An antibody Fv against a YwqK family antitoxin

Target, a Flavobacteriales YwqK family antitoxin or one domain of it: MKRLLFIGLVFSANLLFAQKPCGFKDGLQEGLCKQFYDNGNTKEACYWKKGKLDGQAIFYYENGTKSAEGYFKKGFKVKTWTYYSKNGKISGKENYVYRDHMSVLEGEYITYFPNGNVEMKINYKDGKMHGDYHSYYENGTIQSKAKLNNNATDSFEIFYPNGNINAKGPTDANFKKIGDWIYYSKDGTPEKIVTFKNGNKVSEKKYKK

Starting Fv: VH: QVQLQQSGADLVRPGASVKLSCTASGFPIFLSPTHWVKQRPEQGLEWIGRIDELHDDIKYAPKFQDKATLTADTSSNTAYLQLSSLTSEDTAVYYCGRGTRISSWGQGTTLTVSS VL: DIVMTQSQKLMSTSVGDRVSITCKASQIVKNNLAWYQQKPGQSPKPLIYLASKRYTGVPDRFTGSGSGTDFTLTINNVQSDDLADYFCLQYYQFPYTFGAGTKLELK

Predicted starting complex, target first:
């Protein structure tokens, strides 16, 4: 960051400032700033305004491929952030707004398996999960789904890899099980109902065939 | 890709207890089982046990029945391994793993038990 | 407990070779067998599940075969990046058990 010079010569003492890969305006960082790996490849390329990250940002792996990109406002992530694996495939996307001096998740949150299939697709509103929630097994079959209201749901559904229902029930805003949960065998037949209070089992009733 | 982030290395004295953590990012930990695995230097992998929050089921390997306690906290999306009455034999790297076939692994936590 | 035996603790090979690492279960585990690769200082990397299915991103030169009690991990056209420890895991019944591992090295 603040690397003043030292060394000599034109080569070294002013190194700290002369080798700083960004400009200054009124004593503060301004414009595009780059950082580098030891091998000379770019590590990050980010815009600064008045000494804070502001504008486009791109991050890289040591092999030169992108690892992340997005935008900052006043040092906080905003807008769409895209993440990549080392082979260049997208590994995730996040959406942020700047609110109350912080980054707040707003909109879709998506992660991907290495094979490119969706792993999770979550909707956020004001930093909380709100709307559709889906997760998937690596082969693309549904693993879980819910309709969330501020992280809570009346019916979280979880599936076996064969597509049959595994369990369903409500959760509170901390993902603690509450109320009645129905559990199923792999063939889709109900096995038991378990009642929870504040994440703790309070009763159980097994189904008889 | 779901990531499992484990707590940092720890140095503890014999006779103490320790609680190691494993936090999943962006994915509720109750949706799939969490396993714990021990690896001592130059030794193989030993399965400690598994906690299945969805089905309220915990299994331990017999060797660890009185040594280990598995818990989870869905509000912090974190699974825990507590080890009690520590001895030098508990010096190891401890991994958490996710899913029935342990399809993804945390980075490991080095525990050193030394007087 | 089901004992998983990897009879070769150490195997020496050359780049380009074909290597077979075996794992035997003391009782039937059907196809509930996984293979992992581990390099020094790293966590195990999943290679194979259900005895023969590769995880995404695992090169096709890694092949799993077998069922019941006898299982094989075959590495065709060995690369220097393949030099590691290899472990099998049975996940058929509790407690889960690992093989003791096979180290693959150049020579």
């Amino acid at each position: 960051m603040k690397r003043l010079l030292f060394i000599g010569l034109v080569f070294s003492a002013n190194l700290l400032f002369a080798q700083k890969p960004c400009g200054f305006k009124d004593g503060l960082q301004e414009g595009l700033c780059k950082q580098f790996y030891d091998n000379g490849n770019t590590k990050e390329a980010c815009y600064w305004k008045k000494g804070k990250l502001d504008g486009q940002a791109i991050f890289y792996y040591e092999n030169g491929t992108k690892s992340a990109e997005g935008y900052f406002k006043k040092g906080f992530k905003v807008k769409t952030w895209t993440y990549y694996s080392k082979n260049g495939k997208i590994s995730g996307k996040e959406n942020y707004v700047y609110r109350d001096h912080m980054s707040v998740l707003e909109g879709e949150y998506i992660t991907y398996f290495p094979n490119g299939n969706v792993e999770m697709k979550i909707n956020y509103k004001d930093g909380k999960m709100h709307g559709d929630y889906h997760s998937y097994y690596e082969n693309g079959t549904i693993q879980s789904k819910a309709k969330l209201n501020n992280n809570a749901t009346d019916s979280f559904e979880i599936f076996y890899p064969n597509g049959n229902i595994n369990a369903k029930g409500p959760t509170d805003a901390n993902f603690k099980k509450i109320g009645d949960w129905i559990y199923y065998s792999k063939d889709g037949t109900p096995e038991k109902i378990v009642t929870f209070k504040n994440g703790n089992k309070v009763s159980e009733k097994k189904y008889k065939k | 890709q779901v990531q499992l982030q484990q707590s940092g290395a720890d140095l503890v004295r014999p006779g103490a207890s320790v609680k190691l953590s494993c936090t999943a990012s962006g994915f509720p930990i109750f949706l799939s089982p969490t396993h714990w695995v021990k690896q001592r230097p130059e030794q193989g992998l030993e399965w400690i046990g598994r906690i299945d929050e969805l089905h309220d089921d915990i299994k331990y390997a017999p060797k660890f029945q009185d040594k280990a306690t598995l818990t989870a906290d869905t509000s912090s999306n974190t699974a825990y391994l507590q080890l009690s009455s520590l001895t030098s034999e508990d010096t190891a790297v401890y991994y958490c793993g996710r899913g029935t076939r342990i399809s993804s692994w945390g980075q490991g936590t080095t525990l050193t038990v030394s007087s | 407990d089901i004992v998983m035996t990897q009879s070769q603790k150490l195997m020496s090979t050359s780049v380009g070779d074909r290597v077979s690492i075996t794992c035997k279960a003391s009782q039937i585990v059907k196809n509930n067998l996984a293979w992992y690769q581990q390099k020094p200082g790293q966590s195990p990397k999943p290679l194979i599940y259900l005895a023969s299915k590769r995880y995404t991103g695992v090169p096709d030169r890694f092949t799993g075969s077998g069922s019941g009690t006898d299982f094989t991990l075959t590495i065709n056209n060995v690369q220097s990046d393949d030099l590691a420890d290899y472990f099998c895991l049975q996940y058929y019944q509790f407690p889960y058990t690992f093989g003791a591992g096979t180290k693959l090295e150049l020579k």

The site lay across the target's strands and adjoining loops. VH CDR-H1 rested on target M120, Y133, F156 and F175, while CDR-H2 reached target I158, K177, W181 and Y183. VL CDR-L2 touched target P114, N115 and E138. Residues are numbered sequentially along each chain. All structures and binding effects described here were computed, not measured.

With VH G26Y in CDR-H1 and VH L54V in CDR-H2, the first step, the modelled complex seemed far more loosely bound. G26 had only grazed target Y109 and M120, whereas L54 had packed against target I158, A167 and W181, its backbone hydrogen-bonding to target K177 and Y183. The variant had no reliable pose. Valine may have been too short, or tyrosine too bulky, but the effects could not be separated.

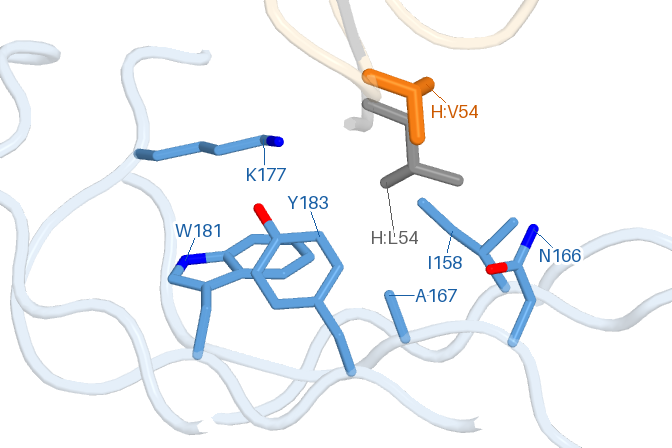
VH L54V, with the old side chain gray, the new one orange, and target I158, A167, K177, W181 and Y183 blue. In every panel, a dashed line is a polar contact in that particular model; a bond that most other predictions lack is treated as absent in the text.

Versus the current lead, still the starting Fv, the VL Y55Q variant was predicted to be an equally good binder. This CDR-L2 tyrosine had scarcely reached target E138, and glutamine hydrogen-bonded to it. Such a bond may only repay the cost of displacing water, and the replacement was not kept.

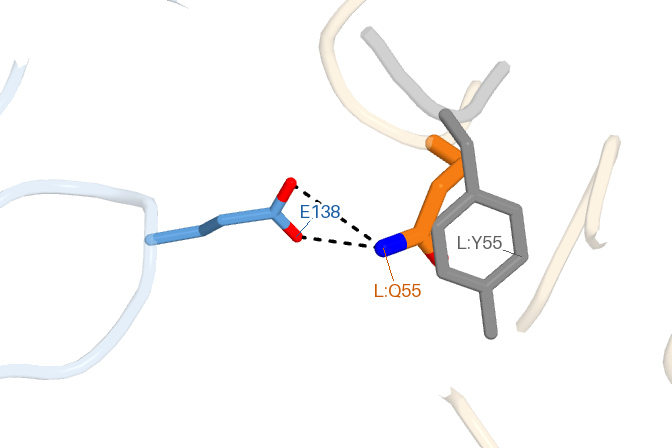
VL Y55Q beside target E138.

The CDR-H2 replacement VH H55N greatly weakened predicted binding. Histidine had hydrogen-bonded to target N166 and lain against target Y183, and with asparagine no dependable pose emerged. An amide can mimic some of histidine's hydrogen bonding, so the ring's reach or flat face probably mattered.

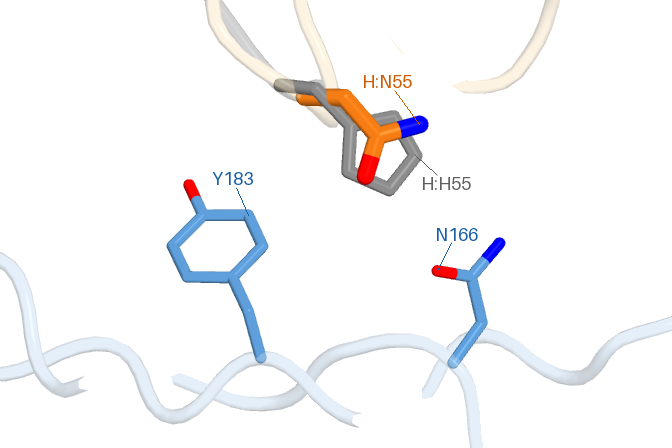
VH H55N, laid onto the earlier pose, with target N166 and Y183.

The computed affinity of the VH I29L variant was lower than that of the current lead. Neither residue at this CDR-H1 position touched the target steadily, so contacts did not explain the loss. Isoleucine may have supported the loop's shape.

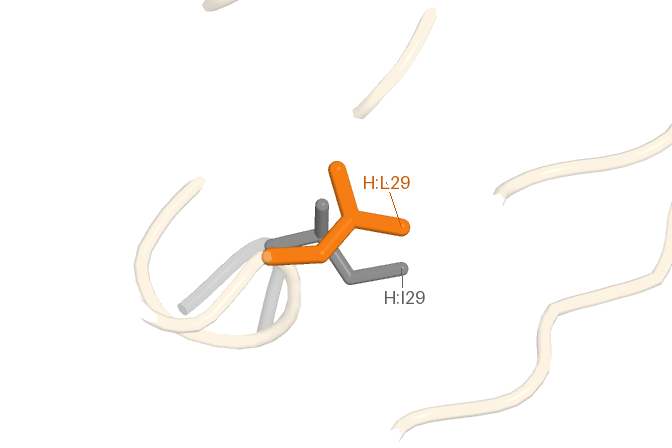
VH I29L, with no target residue near enough to draw.

For the VH L54W variant, predicted binding deteriorated sharply. Leucine had fitted among target I158, A167 and W181, whereas tryptophan left the pose uncertain. The indole was probably too large for this hydrophobic recess.

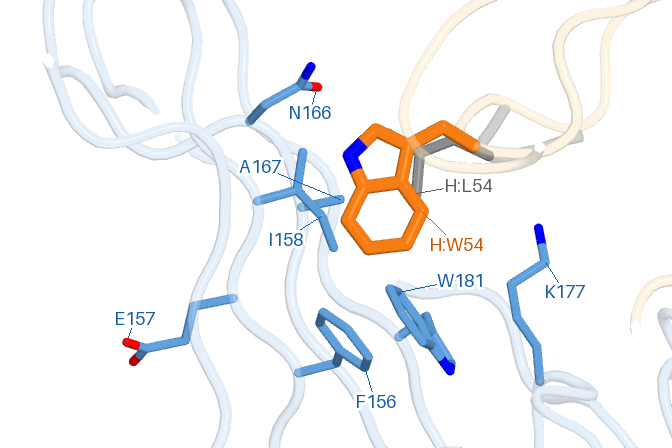
VH L54W, laid onto the earlier pose, among target F156, I158, A167, K177 and W181.

With VH G26I, the modelled complex seemed more tightly bound. Where glycine had offered almost no surface, isoleucine packed against target M120, although VH V2 lost its packing on target E119. Covering the methionine with a nonpolar side chain plausibly supplied the gain. This variant became the current lead.

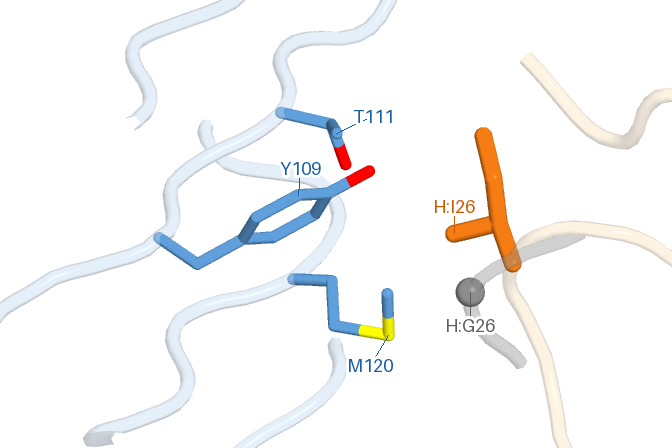
VH G26I near target Y109, T111 and M120.

Versus the current lead, the variant combining VH F30Y and VH H55S was predicted to be a much weaker binder. F30, in CDR-H1, had packed against target F156 and F175, and H55 had engaged target N166 and Y183. No trustworthy pose remained. Removing the histidine ring had been costly before, but this step could not apportion the loss.

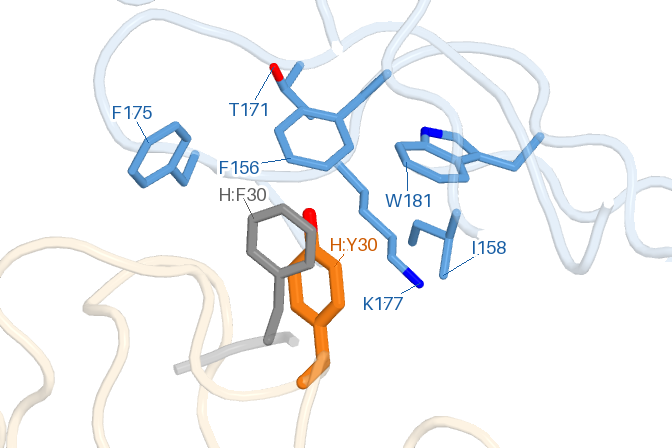
VH F30Y among target F156, I158, T171, F175 and W181.

The CDR-H2 replacement VH E53P left predicted binding about as it was. Glutamate and proline both hydrogen-bonded to target K177 through the backbone, which suggested that the side chain contributed little. The current lead kept its glutamate.

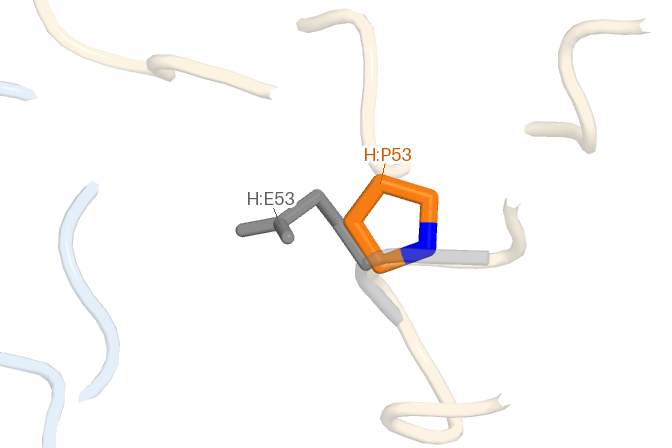
VH E53P, with no target residue within drawing range.

The computed affinity of the VL T56A variant was higher than that of the current lead. In CDR-L2, threonine had touched target P114 and hydrogen-bonded to target E138. Alanine nestled against target P114, N115 and E138, bonding to the glutamate through its backbone, while VH F30 gained contact with target T171. The smaller side chain may have let the loop settle closer. The replacement was carried forward.

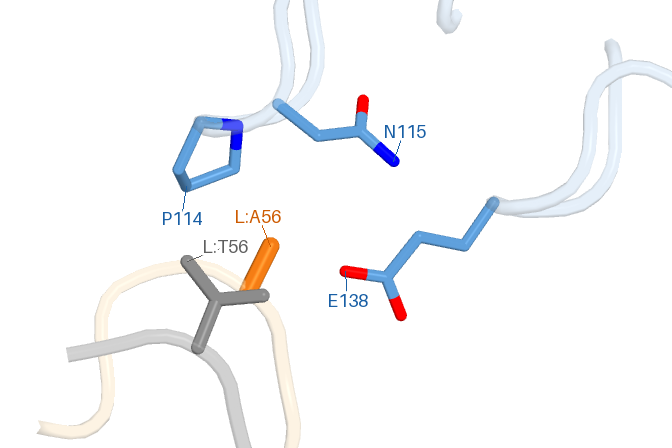
VL T56A with target P114, N115 and E138.

For the VL A56N variant, predicted binding deteriorated. Asparagine hydrogen-bonded to target E138 but gave up alanine's contact with target P114 and its backbone bond. Elsewhere, VH P28 lost target F175 and VH F30 lost target T171. A larger polar group here apparently disturbed the seating of the whole Fv.

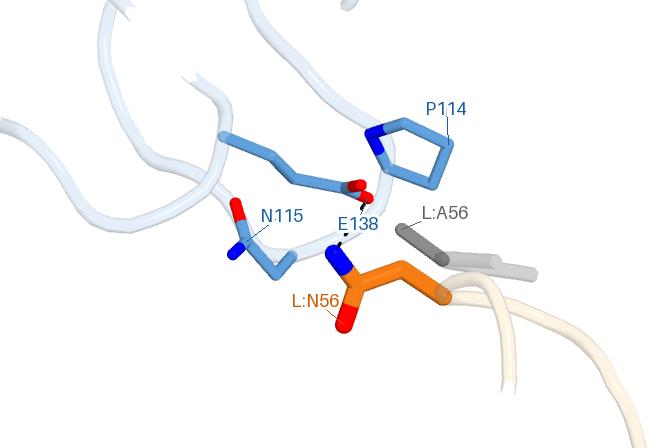
VL A56N with target P114, N115 and E138.

With VH L31I in CDR-H1 and VL Y55W in CDR-L2, the modelled complex seemed more tightly bound. Isoleucine retained leucine's contacts with target Y133, S144, F156 and I158 and added target Q143. Tryptophan packed against target E138, which tyrosine had only brushed, and VL Y49 gained a hydrogen bond to that glutamate. Either closer fit could have helped, and both replacements entered the current lead.

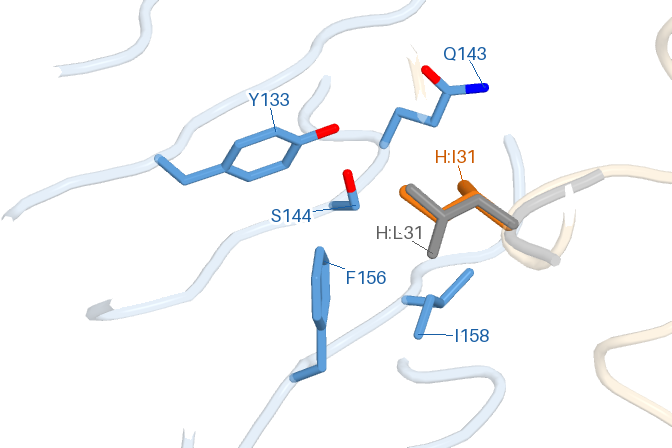
VH L31I among target Y133, Q143, S144, F156 and I158.

Versus the current lead, the variant pairing VH P28L with VH I31G was predicted to be the weaker binder. Glycine gave up isoleucine's broad packing and merely skimmed target Q143. The pose shifted, and leucine lay on target M120, whereas proline had lain on target Y133 and F175. Neighbouring CDR-H1 residues changed partners too, VH F27 moving from target M120 and Q143 to target F175.

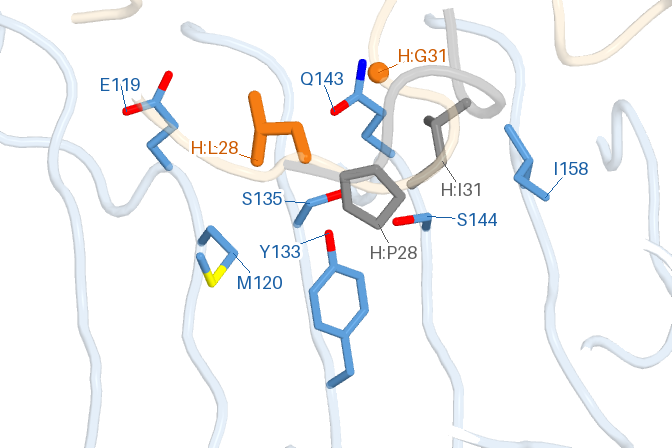
VH P28L and VH I31G with target M120, Y133, Q143, S144 and I158.

The CDR-H1 replacement VH P28L, made alone, left predicted binding essentially unchanged and was not kept. Leucine preserved proline's contacts with target Y133 and F175 and added target F156, while VH F27 lost target Q143. This tolerance pointed to I31G as the likely cause of the preceding loss, presumably through the space it emptied.

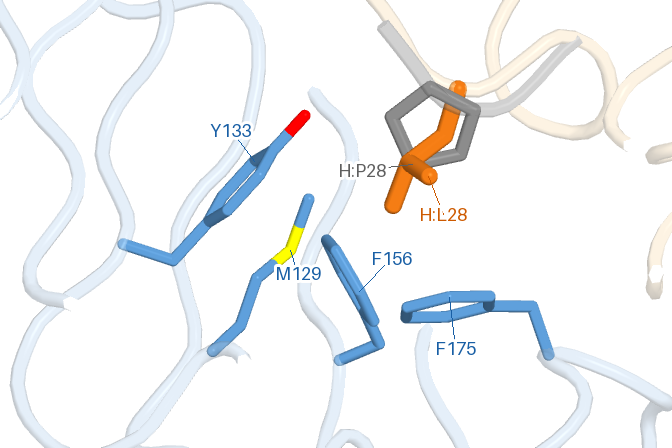
VH P28L with target M129, Y133, F156 and F175.

The computed affinity of the VL Y49L variant was about the same as that of the current lead. The framework tyrosine had packed against target E138 and hydrogen-bonded to it, while leucine made no lasting contact. That bond therefore seemed dispensable, although tyrosine was retained.

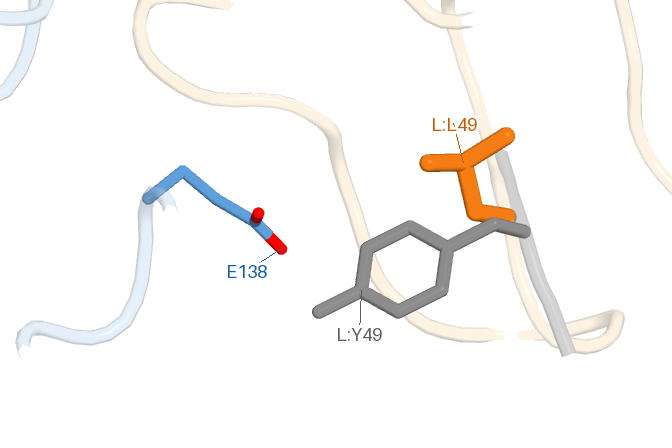
VL Y49L near target E138.

For the variant with VH S32R and VL A56T, predicted binding deteriorated. In CDR-H1, serine had made no steady contact, and arginine only grazed target Q143. Threonine kept alanine's packing on target N115 and E138, added target P114, and hydrogen-bonded to the N115 backbone and, through its own backbone, to E138. However, VH I31 lost target Q143 and VL Y49 lost its hydrogen bond. The result fitted the earlier preference for alanine, though arginine may have shared the responsibility.

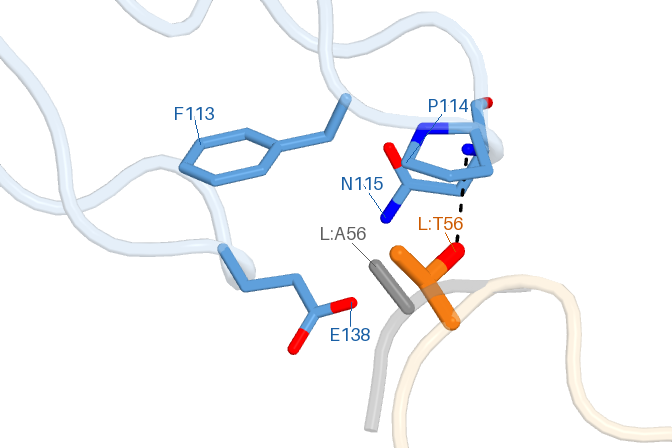
VL A56T with target F113, P114, N115 and E138.

With VH F30Y alone, the modelled complex seemed far more loosely bound. Phenylalanine had sat against target F156, T171 and F175, and tyrosine yielded no credible pose. The added hydroxyl probably lacked room or a polar partner in this largely hydrophobic pocket. It could by itself have accounted for the earlier loss alongside VH H55S.

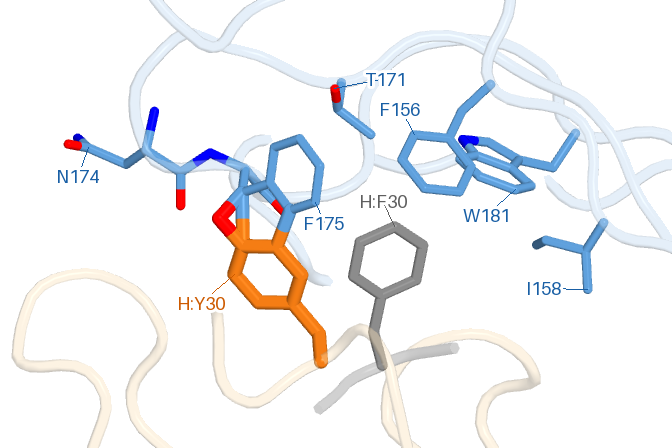
VH F30Y among target F156, I158, T171, F175 and W181.

Versus the current lead, the variant with VH F30W and VL Y49F was predicted to be a much weaker binder. Tryptophan stayed on target T171 but traded packing on target F156 and F175 for target I158 and W181, and hydrogen-bonded to the F175 backbone. VH D56 lost its salt bridge to target K177 and its contact with target F196, and VL F49 no longer held target E138. Since VL Y49L had been tolerated, the bulky indole was the likelier cause, though it was never tried alone.

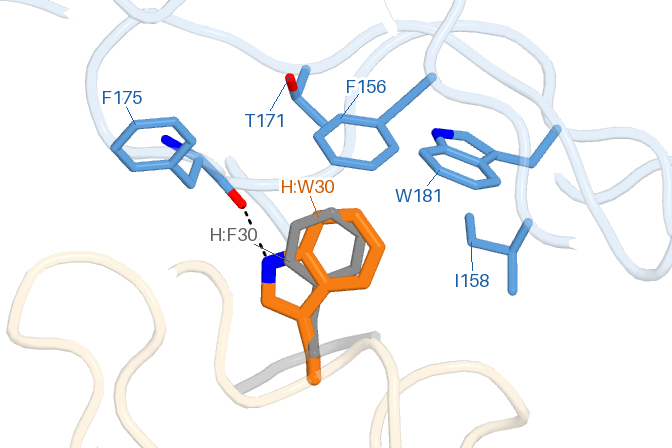
VH F30W among target F156, I158, T171, F175 and W181.

The best design carried VH G26I, VH L31I, VL Y55W and VL T56A. It had a confidently modelled interface and was predicted to bind far better than the starting Fv.

Final Fv: VH: QVQLQQSGADLVRPGASVKLSCTASIFPIFISPTHWVKQRPEQGLEWIGRIDELHDDIKYAPKFQDKATLTADTSSNTAYLQLSSLTSEDTAVYYCGRGTRISSWGQGTTLTVSS VL: DIVMTQSQKLMSTSVGDRVSITCKASQIVKNNLAWYQQKPGQSPKPLIYLASKRWAGVPDRFTGSGSGTDFTLTINNVQSDDLADYFCLQYYQFPYTFGAGTKLELK

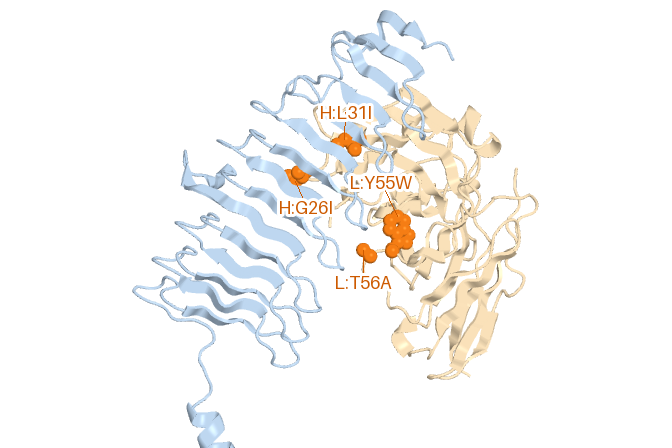
The final complex, with the target pale blue, the Fv pale orange, and side chains that differ from the start as orange spheres.

The predictions favored closely sized, mostly nonpolar side chains in CDR-H1 and CDR-H2. Three VH positions appeared to anchor the interface: phenylalanine at 30 against target F156 and F175, leucine at 54 among target I158, A167 and W181, and histidine at 55 against target N166 and Y183. Every variant that altered one of them was computed to bind much more weakly. Around them, the models favored isoleucine at VH 26 over target M120, isoleucine rather than leucine at VH 29, and a substantial aliphatic side chain at VH 31. VH 28 accepted proline or leucine, and VH 53 glutamate or proline.

On VL, the predictions favored a small alanine at 56 beside target N115 and E138, and tryptophan at 55 as part of a pair with VH I31. Side-chain hydrogen bonds to target E138 brought no evident benefit. The models argued against enlarging VH 30 or 54, removing the ring at VH 55, emptying VH 31, and placing threonine or asparagine at VL 56.